Substitutions in a minibinder against a Hydrocarboniphaga thioesterase domain

The target is a thioesterase domain-containing protein from Hydrocarboniphaga.

Target sequence: MSTERPDIPEGFSLLEPTFNRSYVGRIGPFWVRRENGYPVLGVRADEHHCNPFKELHGGFIAGFADFAAAYTLIAGPEPTPTVVTLQLSTQMIASARLGDWVEARGRIRRKGRSIAFVDVEFTSAGKLIAASDAVFRVLSEAGVSERFRRRGEAPSPPA

Starting binder sequence: SRRRRRIRRIYEALKAAQTAEEVRRIVRENLEYFRRLAAREENERVAAHIRSLVRIMEWYLEDEDADDEDAQLYKFYMLIALEFLLS

Predicted structure:
Amino acid sequence: MSTERPDIPEGFSLLEPTFNRSYVGRIGPFWVRRENGYPVLGVRADEHHCNPFKELHGGFIAGFADFAAAYTLIAGPEPTPTVVTLQLSTQMIASARLGDWVEARGRIRRKGRSIAFVDVEFTSAGKLIAASDAVFRVLSEAGVSERFRRRGEAPSPPA
Amino acid sequence: SRRRRRIRRIYEALKAAQTAEEVRRIVRENLEYFRRLAAREENERVAAHIRSLVRIMEWYLEDEDADDEDAQLYKFYMLIALEFLLS
Repeated sequence: MSTERPDIPEGFSLLEPTFNRSYVGRIGPFWVRRENGYPVLGVRADEHHCNPFKELHGGFIAGFADFAAAYTLIAGPEPTPTVVTLQLSTQMIASARLGDWVEARGRIRRKGRSIAFVDVEFTSAGKLIAASDAVFRVLSEAGVSERFRRRGEAPSPPA
Repeated sequence: SRRRRRIRRIYEALKAAQTAEEVRRIVRENLEYFRRLAAREENERVAAHIRSLVRIMEWYLEDEDADDEDAQLYKFYMLIALEFLLS
């Protein structure tokens, strides 16, 4: 097992992995920095992100997209504590491989009282490799409070 | 700055907290500080993050039955807001 720390671009800090058994914890680690009030998420492609041909797994990109889109709402210019994914669409545009540095940049297209739309672009070495559109349910304060109190209750609607 | 140093200290303490009671103690000790910070903050983007932090802290204190795993969930969202304030 390699103990060597991956080469991470300047300005990125390790995003604290708080859930060792949750999905986001298992598909990480992720790094974060800010750009014009929006988070920029990064990952150094490692073996567990890749298919057997050492290319980024399409499922990883989709999972990263869901996380990056939600994180854009949670940590962006109009923070929302938690959201529920309603729809995610991801276009795989170009390949990325083991060892590549991949960045995800979300932008809020629209945020209403109950529904939010977020776009995410994925780049590596300045090239666009994927793009996603996401739709979220924005929970009321009561809904957010209830979600924190009840684990596993609020399933996402089907895509 | 003095504010930044205090927020970093809280961030590091919260990051190190492993149990529900450790997180609860940190939240109890600092909730009023952040309420006052939110009330005084003139930058709306910054104020929004402080208000979000306050809401999560309040919800945690209301969740008296939260176990250690539940506490890590609340902690995750608190750390996101604190990271913004330190950025």

All structures and binding effects described here are computed predictions, and none is an experimental finding.

In round 1, given His49Thr, Arg55Lys, Glu62Trp and Lys75Ser, predicted binding drops sharply below that of the parent (the best design so far, here the starting binder). The variant cannot be placed reliably. In the parent, His49 rests against target Ala75 and Pro79 and hydrogen-bonds to the Gly76 backbone, while binder Arg55 pairs with target Glu141. The shorter threonine may not reach its partners, but no substitution is isolated.

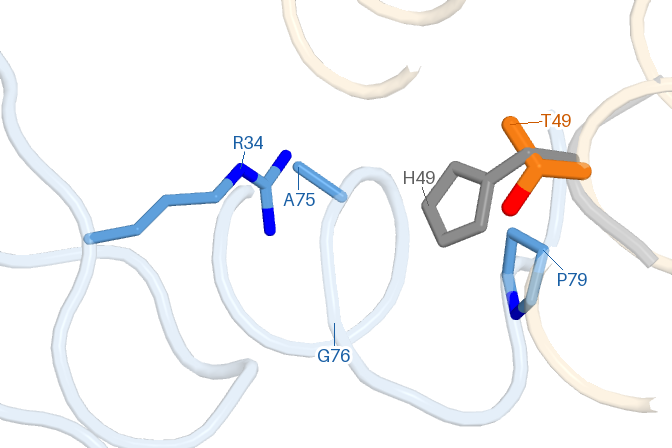
His49Thr, overlaid on the parent's pose, near target Ala75, Gly76 and Pro79, with the old side chain gray, the new one orange and target residues blue. In every panel, a dashed line is a polar contact in that particular model; only those that persist from model to model count as bonds in the text.

In round 2, one would expect the His49Tyr and Leu73Val variant to bind about as tightly as the parent, which is retained. Tyr49 keeps the histidine's partners and adds hydrogen bonds to target Arg34 and the Ala75 backbone, and Val73 still meets target Phe148. A salt bridge gained (binder Glu69 to target Arg21) and another lost (binder Glu83 to target Arg34) may roughly cancel.

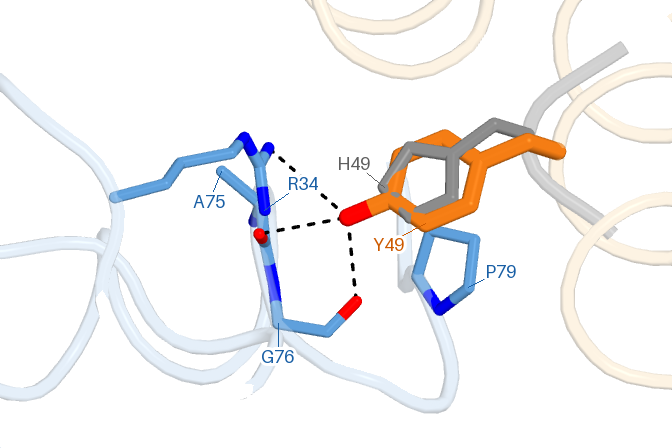
His49Tyr beside target Arg34, Ala75, Gly76 and Pro79.

In round 3, introducing Arg55Phe, Glu62Thr, Glu69Asp and Asp70Glu greatly lowers predicted affinity, and no dependable pose emerges. Phenylalanine cannot replace the salt bridge from binder Arg55 to target Glu141, and lengthening Asp70 may misalign its pairing with target Arg151.

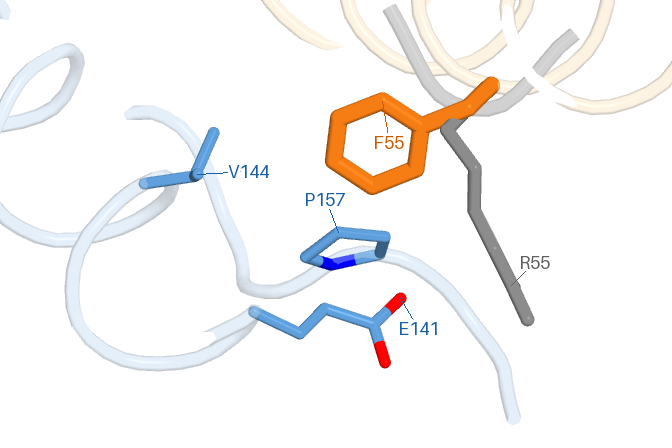
Arg55Phe near target Glu141 and Val144.

Should Tyr11Phe, Ala48Ser, Glu69Lys and Tyr74Gln be made, as in round 4, recognition is predicted to deteriorate markedly. The binding mode becomes uncertain. Binder Ala48 and Tyr74, which lie against target Pro79 and Phe148 respectively, become more polar, and Lys69 could be repelled by nearby target Arg21 and Arg151.

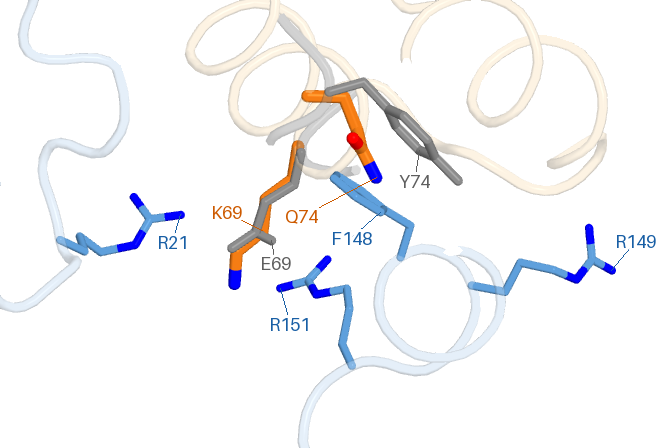
Tyr74Gln and Glu69Lys, overlaid on the parent's pose, near target Arg21, Phe148 and Arg151.

After Glu69Ile and Lys75Glu in round 5, predicted affinity is reduced, and the complex is poorly defined. The original residues only graze the target, Glu69 at Arg21 and Arg151 and Lys75 at Thr18, so direct contacts explain little. Longer-range charge effects may be involved.

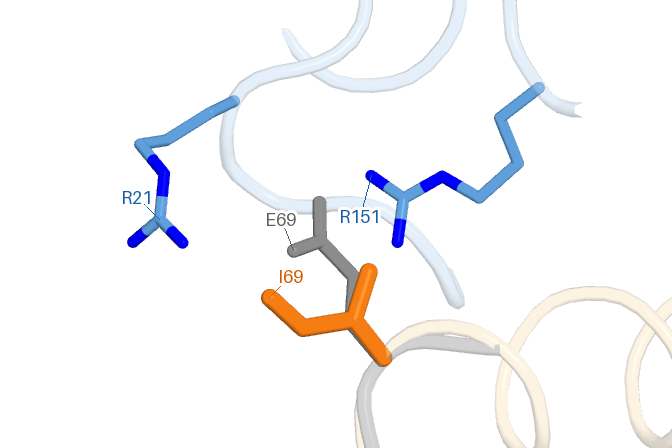
Glu69Ile, overlaid on the parent's pose, near target Arg21 and Arg151.

In round 6, Arg45His with Asp63Phe produces tighter predicted binding, and the variant becomes the parent. In helix 3, His45 keeps the arginine's contact with target Pro77, a ring that may suit a compact aromatic neighbor. Loop residue 63 stays peripheral, brushing target Arg151 instead of Phe148 and Arg149. These small changes do not clearly account for the gain.

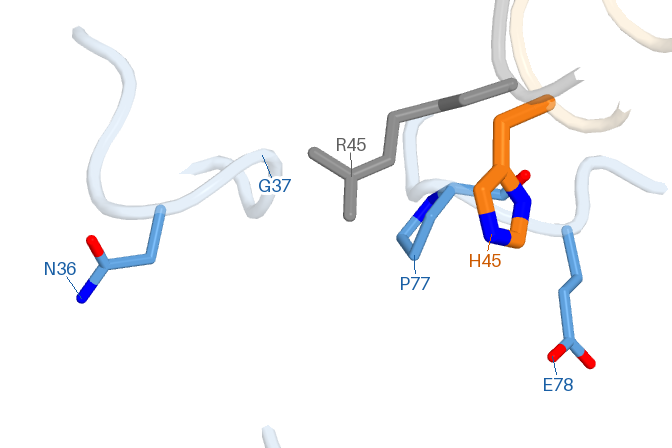
Arg45His beside target Pro77 and Glu78.

Given Lys15Glu and His49Tyr in round 7, modelled binding falls steeply, with no trustworthy pose. Binder Lys15 forms a salt bridge with target Glu16, and glutamate would set like charges together. Since Tyr49 is tolerated in round 2, the charge reversal is the likelier cause, although the backgrounds differ.

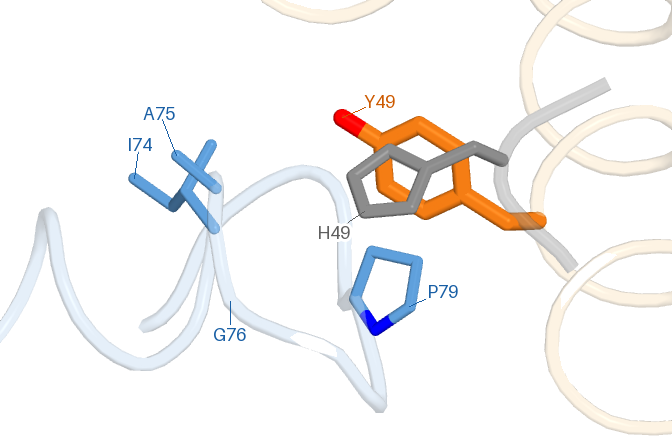
His49Tyr, overlaid on the parent's pose, near target Ala75, Gly76 and Pro79.

The round 8 variant, Leu79Arg with Phe84Ile, would be expected to bind more weakly than the parent. Arg79 gains a salt bridge to target Glu16, and Ile84 stays against target Arg34 but trades Pro77 for Ala75. Binder Ile80 loses target Ile74, and the bridge from binder Glu83 to Arg34 disappears. These losses apparently outweigh the new charge pair.

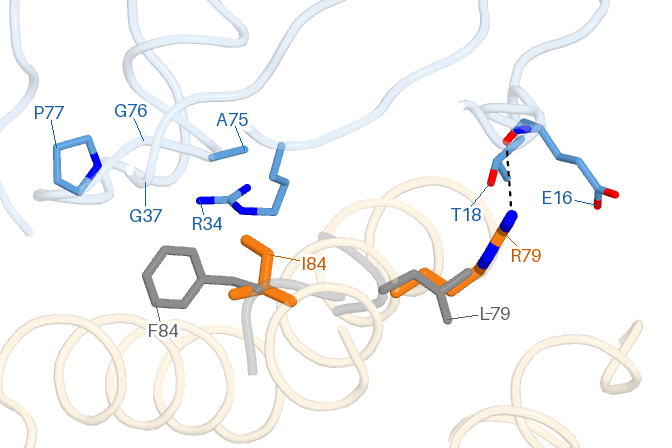
Phe84Ile and Leu79Arg with target Glu16, Arg34, Ala75 and Pro77.

Introducing Arg55Lys and Phe84Val in round 9 lowers computed affinity. Lys55 preserves the pairing with target Glu141, and binder Asp67 gains one with target Arg150. However, Val84 touches target Arg34 without reaching Pro77, and binder Glu83 again loses its salt bridge. Together with round 8, this suggests that a flat ring at position 84 suits Arg34 better than a branched side chain.

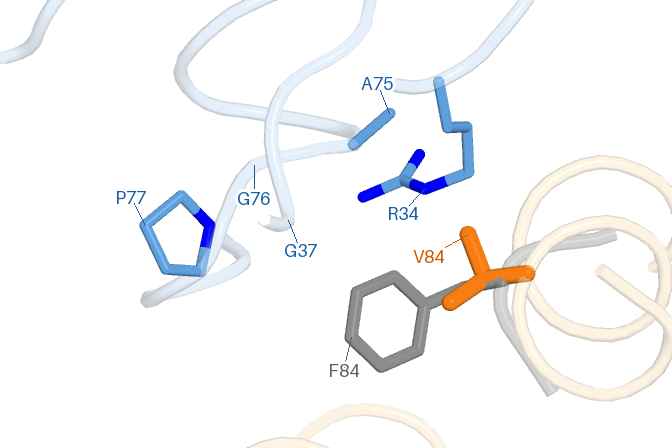
Phe84Val near target Arg34 and Pro77.

With Ser52Val, Arg55Asn, Trp59Met and Gln72Pro in round 10, recognition is expected to deteriorate. Val52 adds nonpolar contact with target Pro79 and Pro81, but neutral Asn55 gives up the bridge to target Glu141. Met59 also loses Glu141 while keeping Val144, Ser145 and Phe148. Pro72 drops the contact with target Thr18 and may strain helix 4, and binder Lys15 separates from target Glu16.

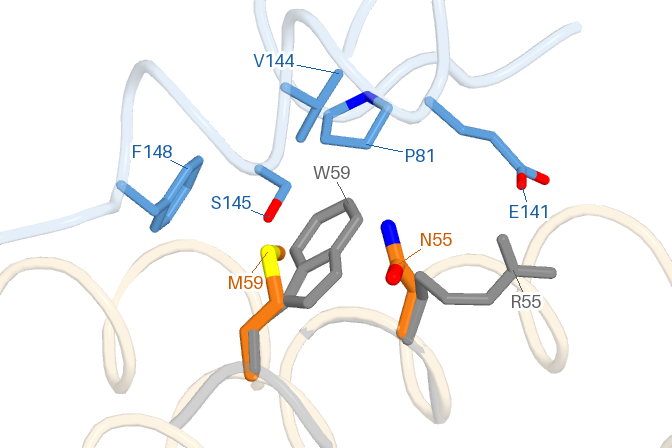
Trp59Met and Arg55Asn near target Glu141, Val144, Ser145 and Phe148.

Predicted affinity after Ile80Leu and Phe84Tyr in round 11 is much reduced, and the pose is unresolved. Binder Ile80 nestles against target Tyr71, Ile74 and Ala75, where leucine's different branching could fit poorly. Tyr84 adds a hydroxyl to the ring facing target Arg34, and the two effects cannot be separated here.

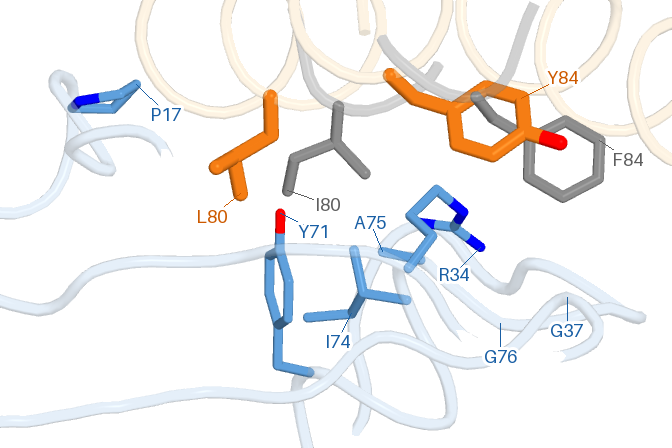
Ile80Leu and Phe84Tyr near target Arg34, Tyr71, Ile74 and Ala75.

In round 12, Asp70Tyr, Tyr74Ile, Phe76Ala and Ile80Met produce far looser modelled binding, without a credible pose. Much of the helix 4 face changes at once. The substitutions remove the charge that pairs with target Arg151, the side chain that hydrogen-bonds to the target Phe148 backbone, and the ring covering target Thr18 and Phe19.

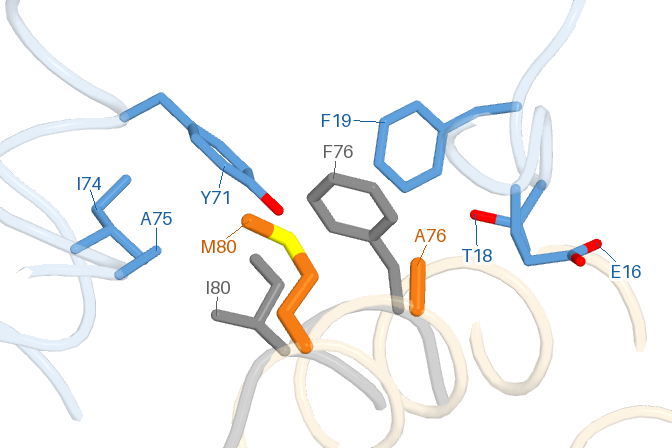
Ile80Met and Phe76Ala, overlaid on the parent's pose, near target Thr18, Phe19, Tyr71 and Ile74.

Given Phe63Lys, Leu73Arg, Tyr74Trp and Ile80Tyr in round 13, predicted binding declines severely, and the binder finds no settled position. Arg73 puts a charge where leucine meets target Phe19 and Phe148, and Lys63 adds one near target Arg151. The bulkier Trp74 and Tyr80 may also crowd the interface.

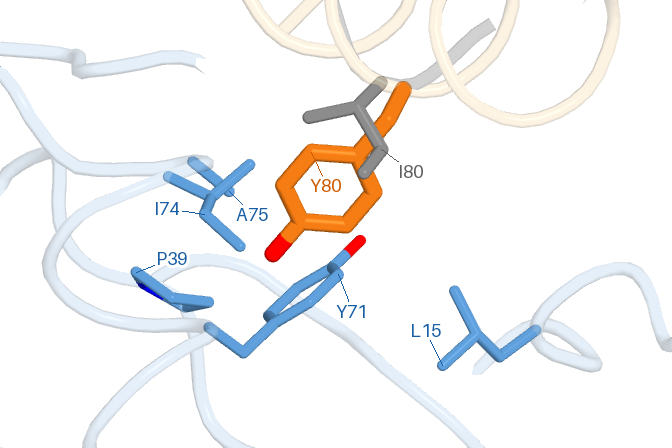
Ile80Tyr, overlaid on the parent's pose, near target Tyr71, Ile74 and Ala75.

In round 14, one would expect the variant with Ser52Ile, Tyr74Arg, Ala81Arg and Phe84Tyr to bind more tightly, and it becomes the parent. Ile52 covers target Pro79, Thr80 and Pro81, where serine only skims Pro81. Arg81 lies along target Ile74 and hydrogen-bonds to its backbone, which alanine cannot do. Arg74 preserves tyrosine's contact and backbone hydrogen bond with target Phe148, and Tyr84 remains against target Arg34. The added contacts plausibly outweigh those lost by binder Leu73 and Tyr77. The tolerance of Tyr84 here points to Leu80 as the likelier problem in round 11.

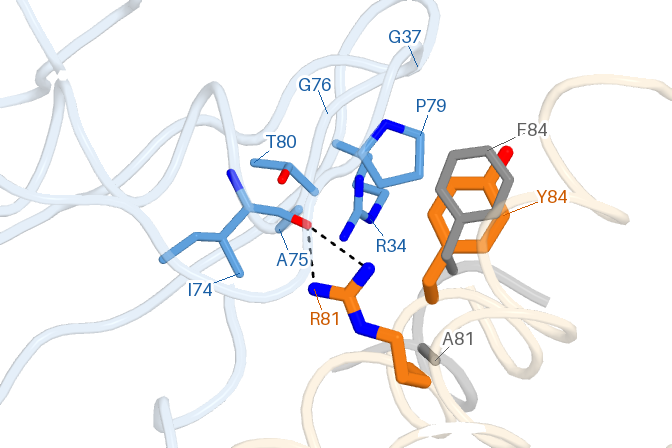
Phe84Tyr and Ala81Arg near target Arg34, Ile74 and Ala75.

Introducing Asp70Gln and Ile80Tyr in round 15 strongly lowers predicted affinity and leaves the placement in doubt. Neutral glutamine cannot maintain the salt bridge that Asp70 makes with target Arg150 in this parent. Tyrosine may again be too large for the site at target Tyr71, Ile74 and Ala75.

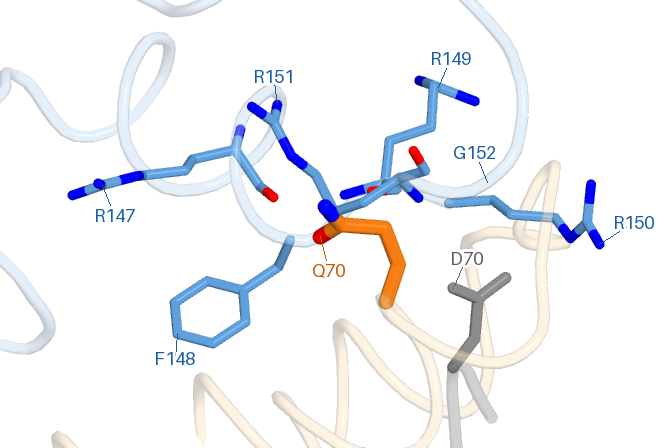
Asp70Gln, overlaid on the parent's pose, near target Arg150 and Arg151.

Should Glu69Asp and Arg81Gln be made, as in round 16, recognition is predicted to worsen greatly. Asp69 still pairs with target Arg21, and Gln81 keeps the hydrogen bond to the target Ile74 backbone. Arginine's close packing with Ile74 is lost, as is the contact between binder His45 and target Pro77, but these changes hardly explain so large a drop.

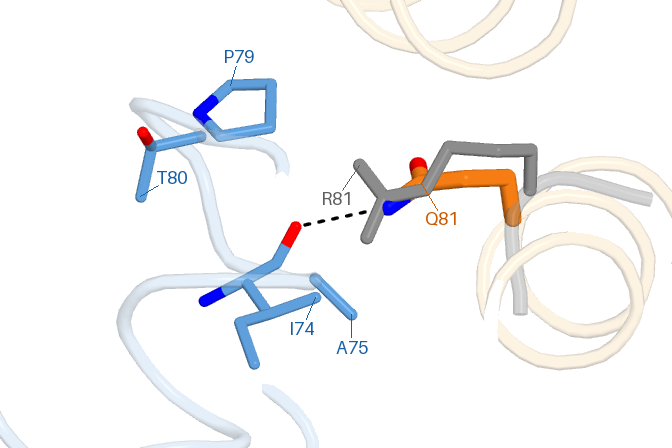
Arg81Gln beside target Ile74 and Ala75.

After Asp70Asn, Leu73Met, Ile80Tyr and Arg81Phe in round 17, computed affinity is far lower, and no reliable complex forms. Asn70 lacks the charge for target Arg150, Phe81 has no side-chain donor for the target Ile74 backbone, and Tyr80 brings the same suspected crowding as before.

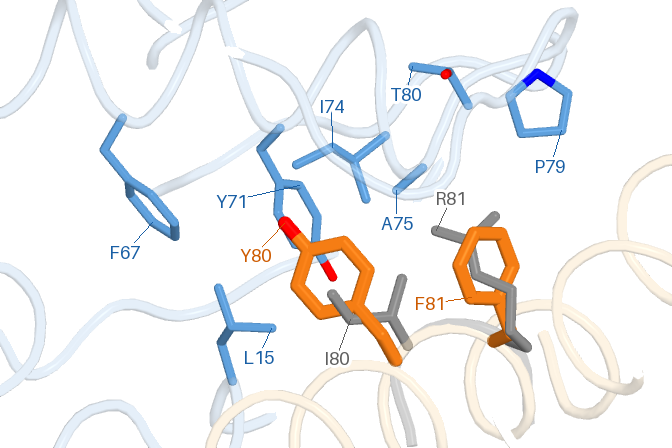
Ile80Tyr and Arg81Phe, overlaid on the parent's pose, near target Tyr71, Ile74 and Ala75.

In round 18, Ile80Pro with Glu83Asp produces tighter predicted binding, and both are carried forward. Pro80 keeps target Tyr71 and Ala75 while releasing Ile74, and the shorter Asp83 retains the salt bridge to target Arg34. Elsewhere, binder Trp59 gains contact with target Arg149, and binder Glu62 forms a salt bridge with it. Proline usually disturbs helices, but here the smaller side chains may let the binder settle differently.

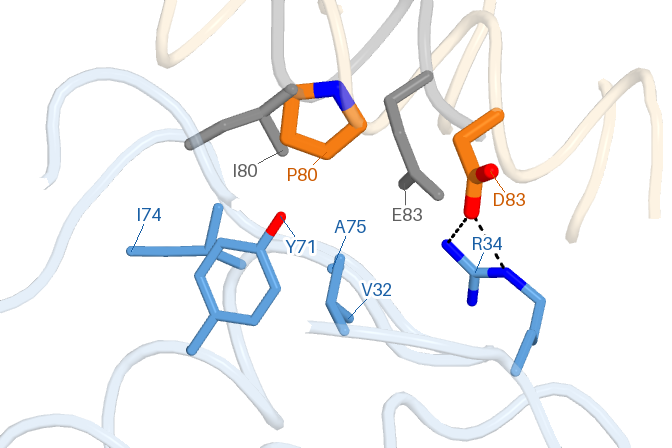
Ile80Pro and Glu83Asp near target Arg34, Tyr71 and Ala75.

The round 18 variant is the best overall, with a confidently modelled interface and far better predicted binding than the starting binder. It carries Arg45His, Ser52Ile, Asp63Phe, Tyr74Arg, Ile80Pro, Ala81Arg, Glu83Asp and Phe84Tyr.

Final binder sequence: SRRRRRIRRIYEALKAAQTAEEVRRIVRENLEYFRRLAAREENEHVAAHIRILVRIMEWYLEFEDADDEDAQLRKFYMLPRLDYLLS

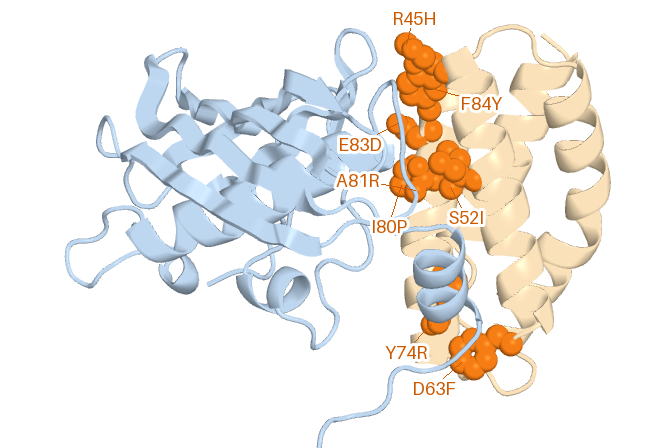
The final complex, with the target pale blue, the binder pale orange and side chains that differ from the start as orange spheres.

The predictions favor an interface carried by binder helices 3 and 4. Helix 3 covers the target's proline-rich loop with His45, Ala48, His49 and nonpolar Ile52, and lays the large Trp59 ring across target Val144, Ser145 and Phe148. Helix 4 supplies aromatic residues at 76, 77 and 84, a compact nonpolar residue at 80, and long hydrogen-bond donors, Arg74 and Arg81, for the target backbone. Complementary charges surround this core: binder Arg55 meets target Glu141, while acidic binder residues 62, 69, 70 and 83 meet target Arg149, Arg21, Arg150 or Arg151, and Arg34, respectively.

The predictions disfavor replacing Asp70, removing the charge at 55 or 69, placing leucine, methionine or tyrosine at 80, using branched aliphatic residues at 84, and giving up Arg81. Because every round combines substitutions, each of these preferences is an inference.